The target was a MarR family transcriptional regulator from Streptomyces.

Target sequence: MTGSASSQRAALENAVRLYGGYWDTVRGLHTLRDAGHEPQQKHTRRILRGLANDGLLVKVEDRPVRYRAVRTD

Starting nanobody (VHH), numbered sequentially along the chain: EVQLVESGGGVVQPGGSLRLSCAASGFTVSREDLAWYRQAAGIERELIASILSRGSIFYVDSVKGRFTISRDNSENTMYLQMNSLRAEDTGLYYCARSNWFTEPRMYWGQGTLVTVSS

Here is the predicted structure of the unmutated complex.
């Protein structure tokens, strides 16, 4: 079984892979709520940073942070 | 040219209210994803509320129930109604526009100052 945090990470990872484009905390929060979660800003930022550390996102702006999805074609 | 101009800031006592405005030009507010951020002294800008073109709204927990984000197409303006203000709400308030598909940059206003003090 996966926990709630694992579920939110999985949902956001799937959306990043599926839709690509640019990602910030606003997009992350709305994406998770659309998927039926109750996200918090701090946790959403942590997920996005984790996706970047895993090579799925690349930081393109800071303060506030924005990412670009890595194309894997 | 895309421009965003905030107004409505001022000095209020705790428990008071203010309404901030974000007047837009160069785009239509109802067709874009918009947000309010605030910046306290010595701290990075933080998201406080957002409204997407499709009408979806998010508030961070610290303002939920006290702040209301809205927009008015006839005025091409986004608003932030702030009630039950607290000292920790003090800061420079920015409106912003983001595009997640084609443009890497956010567009920002110059900010309007809100001071909550007794």
């Amino acid at each position: 079984m996966t926990g709630s945090a694992s579920s939110q990470r999985a949902a956001l990872e799937n959306a990043v892979r599926l839709y690509g484009g640019y990602w910030d905390t606003v997009r992350g929060l709305h994406t998770l709520r659309d998927a039926g979660h109750e996200p918090q800003q701090k946790h959403t930022r942590r997920i996005l940073r984790g996706l970047a550390n895993d090579g799925l996102l690349v930081k393109v702006e800071d303060r506030p942070v924005r990412y670009r999805a890595v194309r894997t074609d | 040219e895309v421009q965003l101009v905030e107004s409505g800031g001022g000095v209020v006592q705790p428990g008071g209210s203010l309404r901030l405005s974000c007047a837009a030009s160069g785009f239509t507010v109802s067709r874009e994803d918009l947000a309010w951020y605030r910046q306290a002294a010595g701290i990075e800008r933080e998201l406080i509320a957002s409204i997407l073109s499709r009408g979806s709204i998010f508030y961070v927990d610290s303002v939920k129930g006290r702040f209301t984000i809205s927009r008015d197409n006839s005025e091409n303006t986004m608003y932030l109604q702030m009630n039950s203000l607290r000292a920790e709400d003090t800061g420079l308030y920015y409106c912003a526009r983001s595009n997640w598909f084609t443009e890497p940059r956010m567009y920002w206003g110059q900010g309007t100052l809100v001071t909550v003090s007794s």

All structures and binding outcomes described here were predicted in silico, not measured.

The first design carried S50E in the binder's CDR2 and was a far poorer predicted binder than the starting nanobody. S50 had rested against target V26 and hydrogen-bonded to target H30. The glutamate variant could not be placed reliably on the target, but a long, charged side chain plausibly fitted badly where a small, neutral one had been. The starting sequence remained the working design.

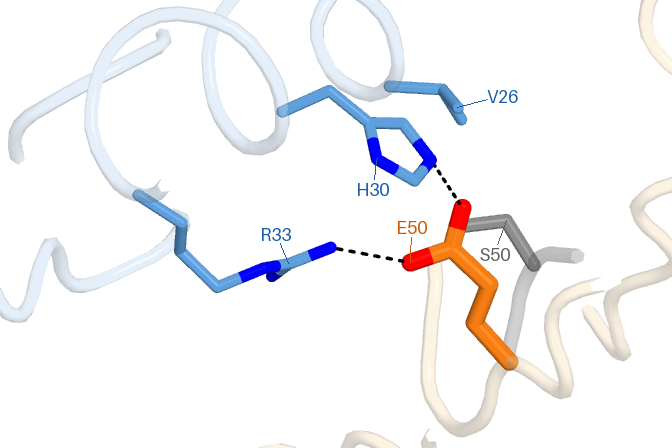
S50E beside target V26, H30 and R33, with the old side chain in gray, the new one in orange and target residues in blue. In every panel, a dashed line is a polar contact in that particular model; some don't hold up in repeat predictions, and the text doesn't count them.

F58S+W100M was predicted to impair binding. In CDR2, F58 had packed against target L29, H30, R33 and P39. In CDR3, W100 had lain against target D24, V26 and R27, hydrogen-bonding to D24 and pairing its backbone with that of target Y22. No dependable pose emerged. Loss of aromatic surface was a likely cause, although the cost could not be divided between the edits.

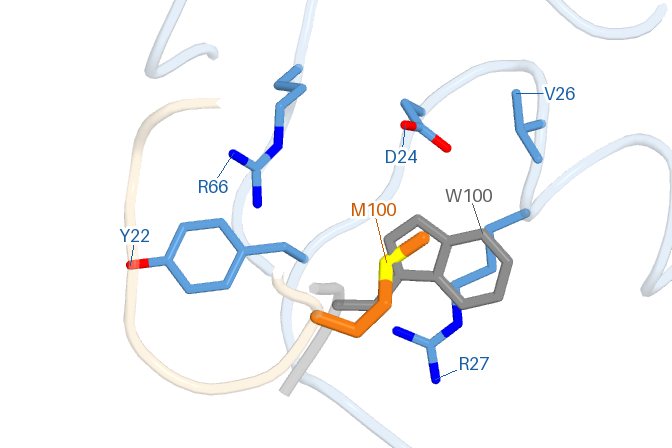
W100M with target Y22, D24, V26, R27 and R66.

Combining S50N+E103W also gave a poorer predicted binder. Asparagine enlarged the side chain next to target V26 and H30, while tryptophan replaced an acidic CDR3 residue whose backbone had hydrogen-bonded to target R66. Added bulk or lost charge could have been responsible, but the modelled complex was too uncertain to tell.

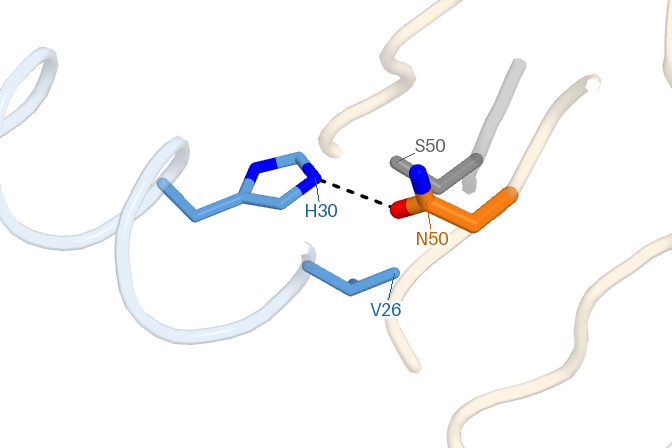
S50N next to target V26 and H30.

F58L was predicted to be tolerated, with about the same result as the working design. Leucine kept the packing against target L29, H30 and R33 but no longer reached P39, and binder S50 lost its contact with target V26. A smaller hydrophobic side chain therefore seemed sufficient here, even without an aromatic ring. The edit was not carried forward.

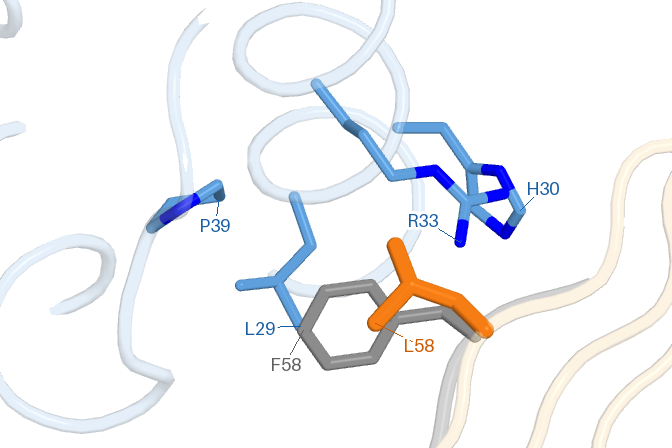
F58L among target L29, H30, R33 and P39.

The adjacent CDR2 edits I57V+F58P were predicted to destabilize the complex severely. The backbone of I57 had hydrogen-bonded to target R33, beside the patch covered by binder F58. Proline restricts the backbone and lacks an amide hydrogen, so it may have distorted this segment. The variant had no reliable pose, however, and neither edit was tested alone.

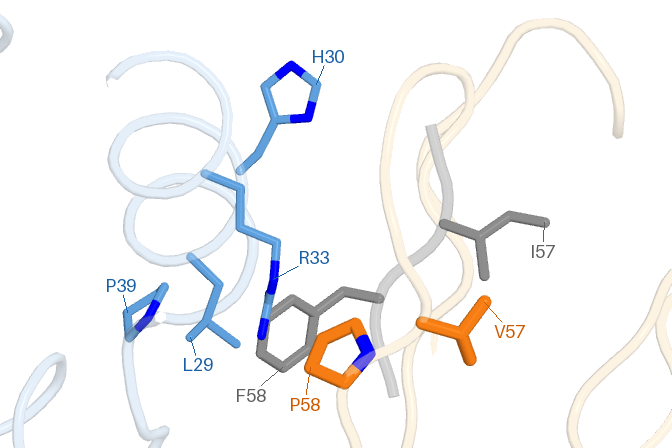
I57V+F58P with target L29, H30, R33 and P39.

With L52K, also in CDR2, the nanobody became a poorer predicted binder. L52 had packed against target H30, and the new contacts could not be assigned with confidence. A flexible, positively charged side chain may have been a poor substitute for compact leucine against a helix that also carries target R27 and R33.

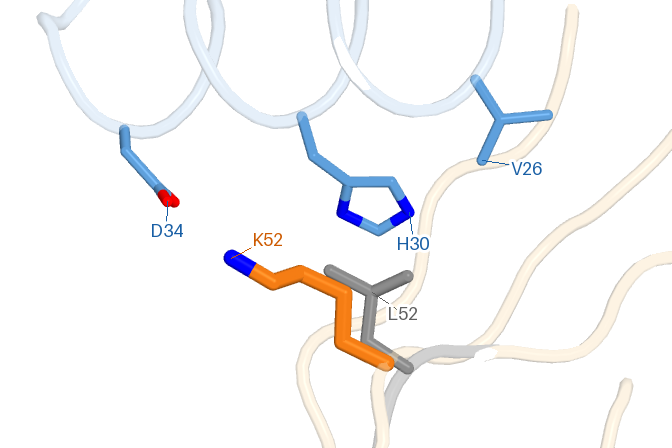
L52K near target V26, H30 and D34.

The CDR3 edit N99D was predicted to improve binding. Aspartate made the same backbone hydrogen bond to target R66 as asparagine had, so the contacts alone did not explain the gain. A negative charge near that arginine, added with almost no change in shape, may have helped, although no salt bridge appeared. This variant became the working design.

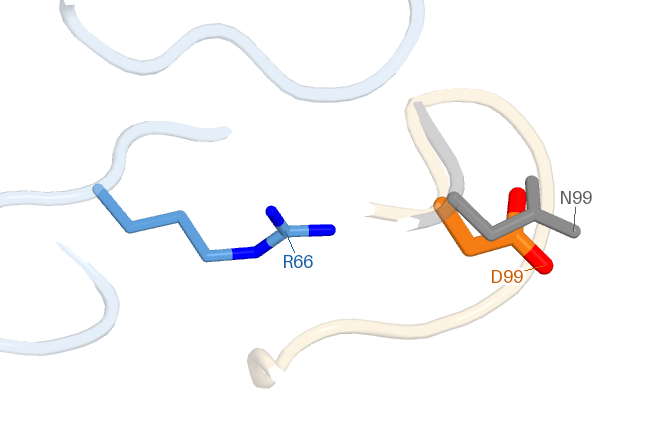
N99D and target R66.

Adding M106E in CDR3 was predicted to be highly damaging, and the edit was dropped. M106 had packed against target R66, and the variant yielded no trustworthy pose. Although glutamate can pair with arginine, the result suggested that this site was better served by methionine's uncharged, hydrophobic side chain.

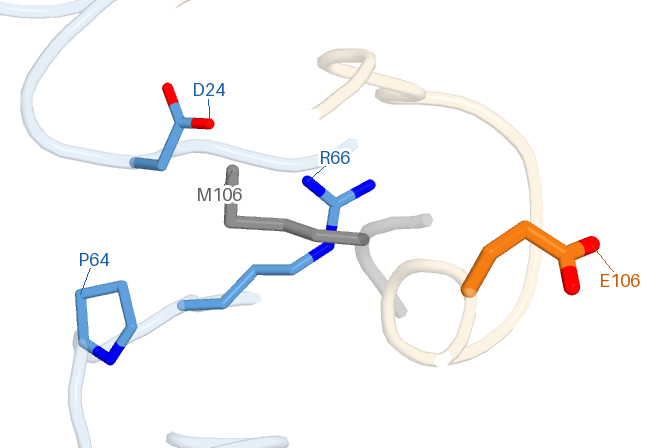
M106E laid onto the earlier design's pose, with target D24, P64 and R66.

S98L+W100Y produced a better predicted binder. S98 had hydrogen-bonded to target D24, whereas L98 packed against target V26. Y100 preserved tryptophan's backbone pairing with target Y22, its hydrogen bond to D24 and its packing against D24 and R27. It gave up V26, but now lay against Y22 and hydrogen-bonded to the backbone of R27.

Elsewhere, binder P104 gained contact with target V60, and binder M106 with target P64, while hydrogen bonds from binder L47, S56 and D61 to target Q41, R33 and Q40, respectively, were lost. Better hydrophobic packing around CDR3 may have outweighed those losses, though neither edit could be credited separately. Both joined N99D in the working design.

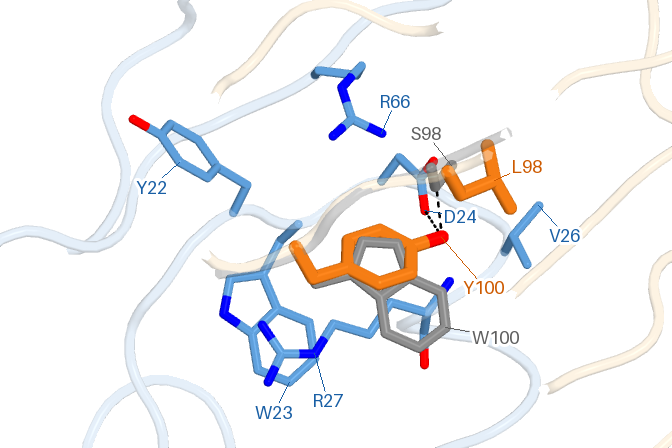
S98L+W100Y with target Y22, W23, D24, V26, R27 and R66.

S50Y was predicted to impair binding greatly. Tyrosine reached further than serine, packing against target V26, L29 and H30 and hydrogen-bonding to R33 instead of H30. However, binder S56 lost its hydrogen bond to H30, binder F58 shifted from H30 to R33, and the salt bridge between binder E44 and target R63 disappeared. The ring probably disturbed its neighbours, consistent with the poorer predictions for the other designs that enlarged residue 50.

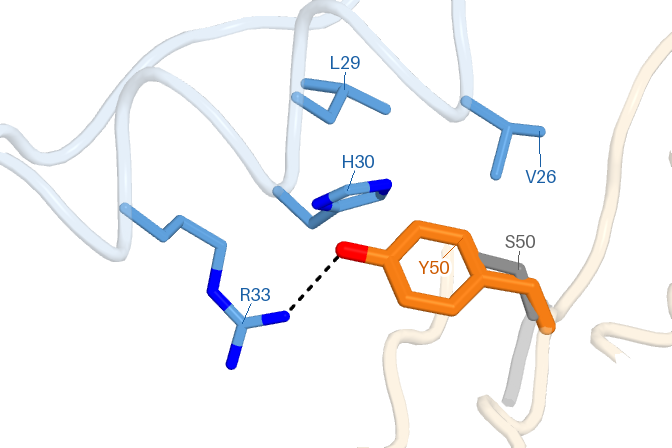
S50Y among target V26, L29, H30 and R33.

M106E, now made on the updated working design, was predicted to destabilize the complex. Methionine had packed against target P64 and R66. Glutamate formed a salt bridge with R66 but also came close to the acidic target residues D24 and E61, and binder P104 lost contact with target V60. Repulsion and lost packing apparently cost more than the salt bridge returned, which could also explain the earlier result for this edit.

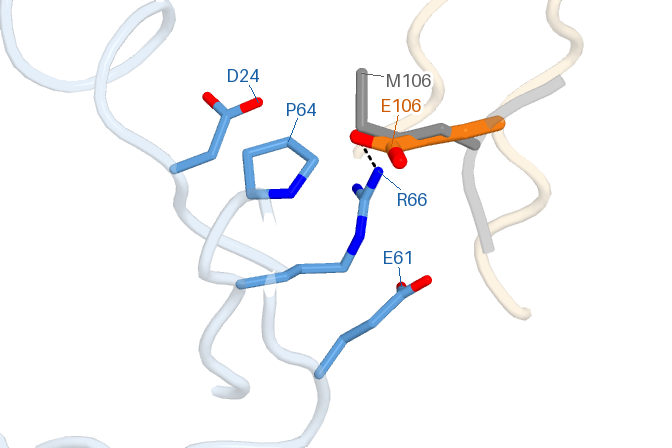
M106E with target D24, E61, P64 and R66.

The design with P104E in CDR3 was a poorer predicted binder. Glutamate retained proline's packing against target Y22 and V60 and its backbone hydrogen bond to R66. Binder E103 gained a backbone hydrogen bond to that arginine, while binder M106 lost contact with target P64. These modest changes offered no clear explanation, though proline's rigidity may have helped to hold the loop in shape.

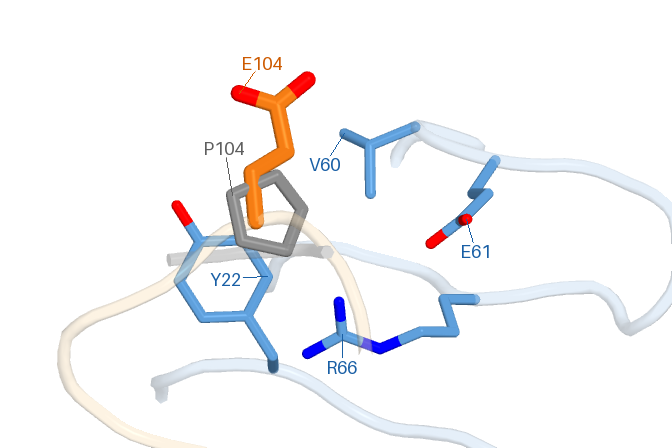
P104E beside target Y22, V60, E61 and R66.

Y100V was predicted to be severely damaging. Tyrosine had packed against and hydrogen-bonded to target Y22, D24 and R27, whereas valine only grazed Y22 and R66. A restored hydrogen bond between binder D61 and target Q40 did not compensate. Together with the earlier design containing W100M, this suggested that position 100 needed the reach and broad surface of an aromatic side chain.

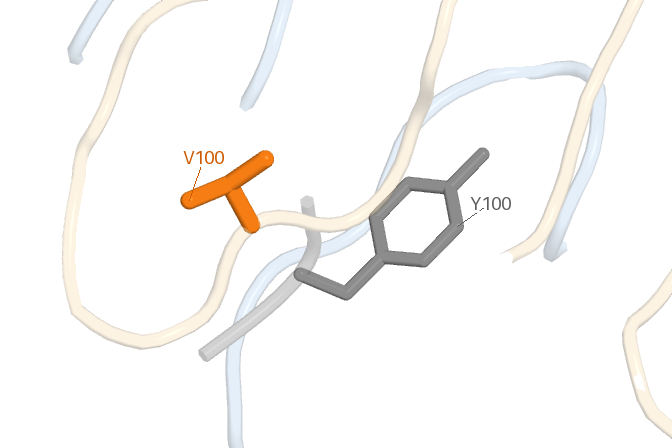
Y100V, with the previous binder laid onto the new pose.

The conservative CDR3 edit R105K left predicted binding essentially unchanged. Arginine and lysine each made only marginal contact with target E61, so exchanging one positive side chain for another presumably mattered little. The working design kept R105.

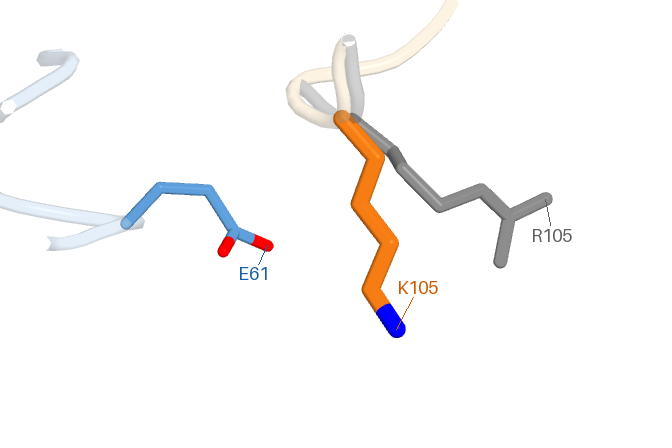
R105K and target E61.

E103D was predicted to be advantageous and entered the working design. Like glutamate, the shorter aspartate only brushed target Y22 and R66, so its own contacts did not account for the improvement. Binder S56 regained its hydrogen bond to target R33, raising the possibility of an indirect effect on how the nanobody sat.

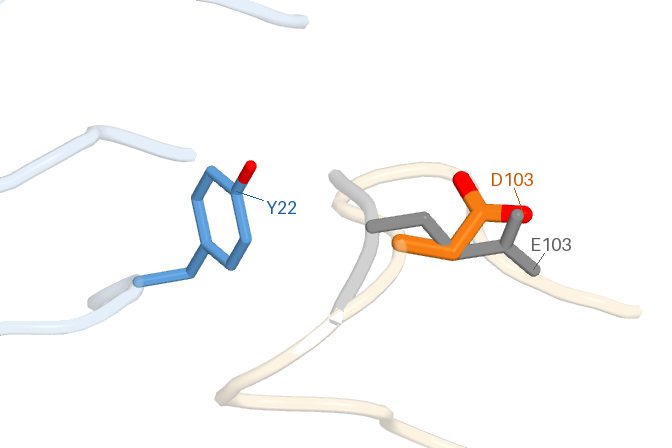
E103D near target Y22.

L52Y gave a much poorer predicted binder. Tyrosine still packed against target H30, as leucine had, but binder S50 lost contact with target V26, binder S56 its hydrogen bond to target R33, and binder M106 its packing against target P64. The larger ring may have shifted the wider interface. As with L52K, a longer and more polar side chain appeared less suitable than leucine.

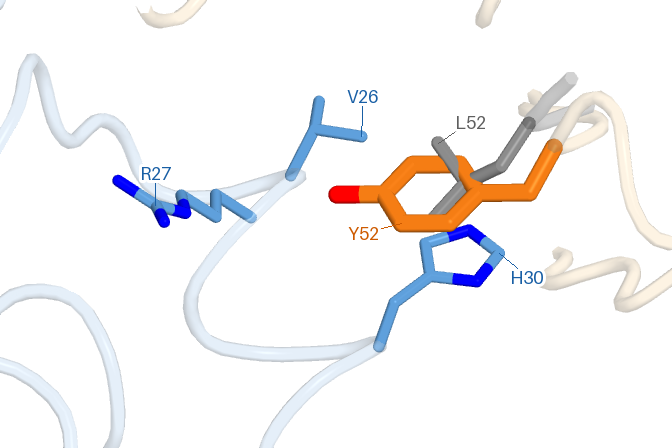
L52Y with target V26, R27 and H30.

The best design overall carried S98L+N99D+W100Y+E103D, all in CDR3. It was a far better predicted binder than the starting nanobody, and its interface was modelled with moderate confidence.

Final sequence: EVQLVESGGGVVQPGGSLRLSCAASGFTVSREDLAWYRQAAGIERELIASILSRGSIFYVDSVKGRFTISRDNSENTMYLQMNSLRAEDTGLYYCARLDYFTDPRMYWGQGTLVTVSS

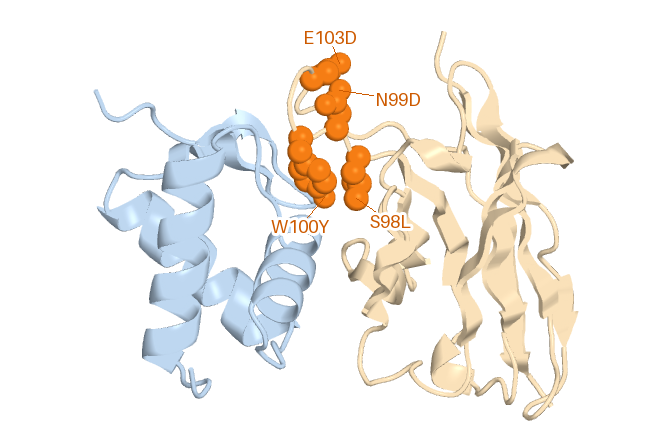
The whole final complex, with the target in pale blue, the binder in pale orange and side chains that differ from the start as orange spheres.

Taken together, the predictions favored a CDR3 with an aromatic residue at position 100 against target Y22, D24 and R27, best represented by tyrosine accompanied by L98 against target V26. They also favored aspartate at binder positions 99 and 103, proline at 104 against target Y22 and V60, and methionine at 106 against target P64 and R66. In CDR2, the helix around target H30 was best matched by a small serine at 50, leucine at 52 and a hydrophobic phenylalanine or leucine at 58. Binder R54 and E44 supplied salt bridges to target D34 and R63, and binder Y37 and W108 packed against target P64, although these positions were never varied.

The predictions disfavored larger side chains at binder position 50, lysine or tyrosine at 52, loss of the ring at 100, and glutamate at 104 or 106, the latter lying close to the acidic residues around target R66. Serine and proline at binder position 58 also appeared in poorer predicted binders, but only alongside other edits.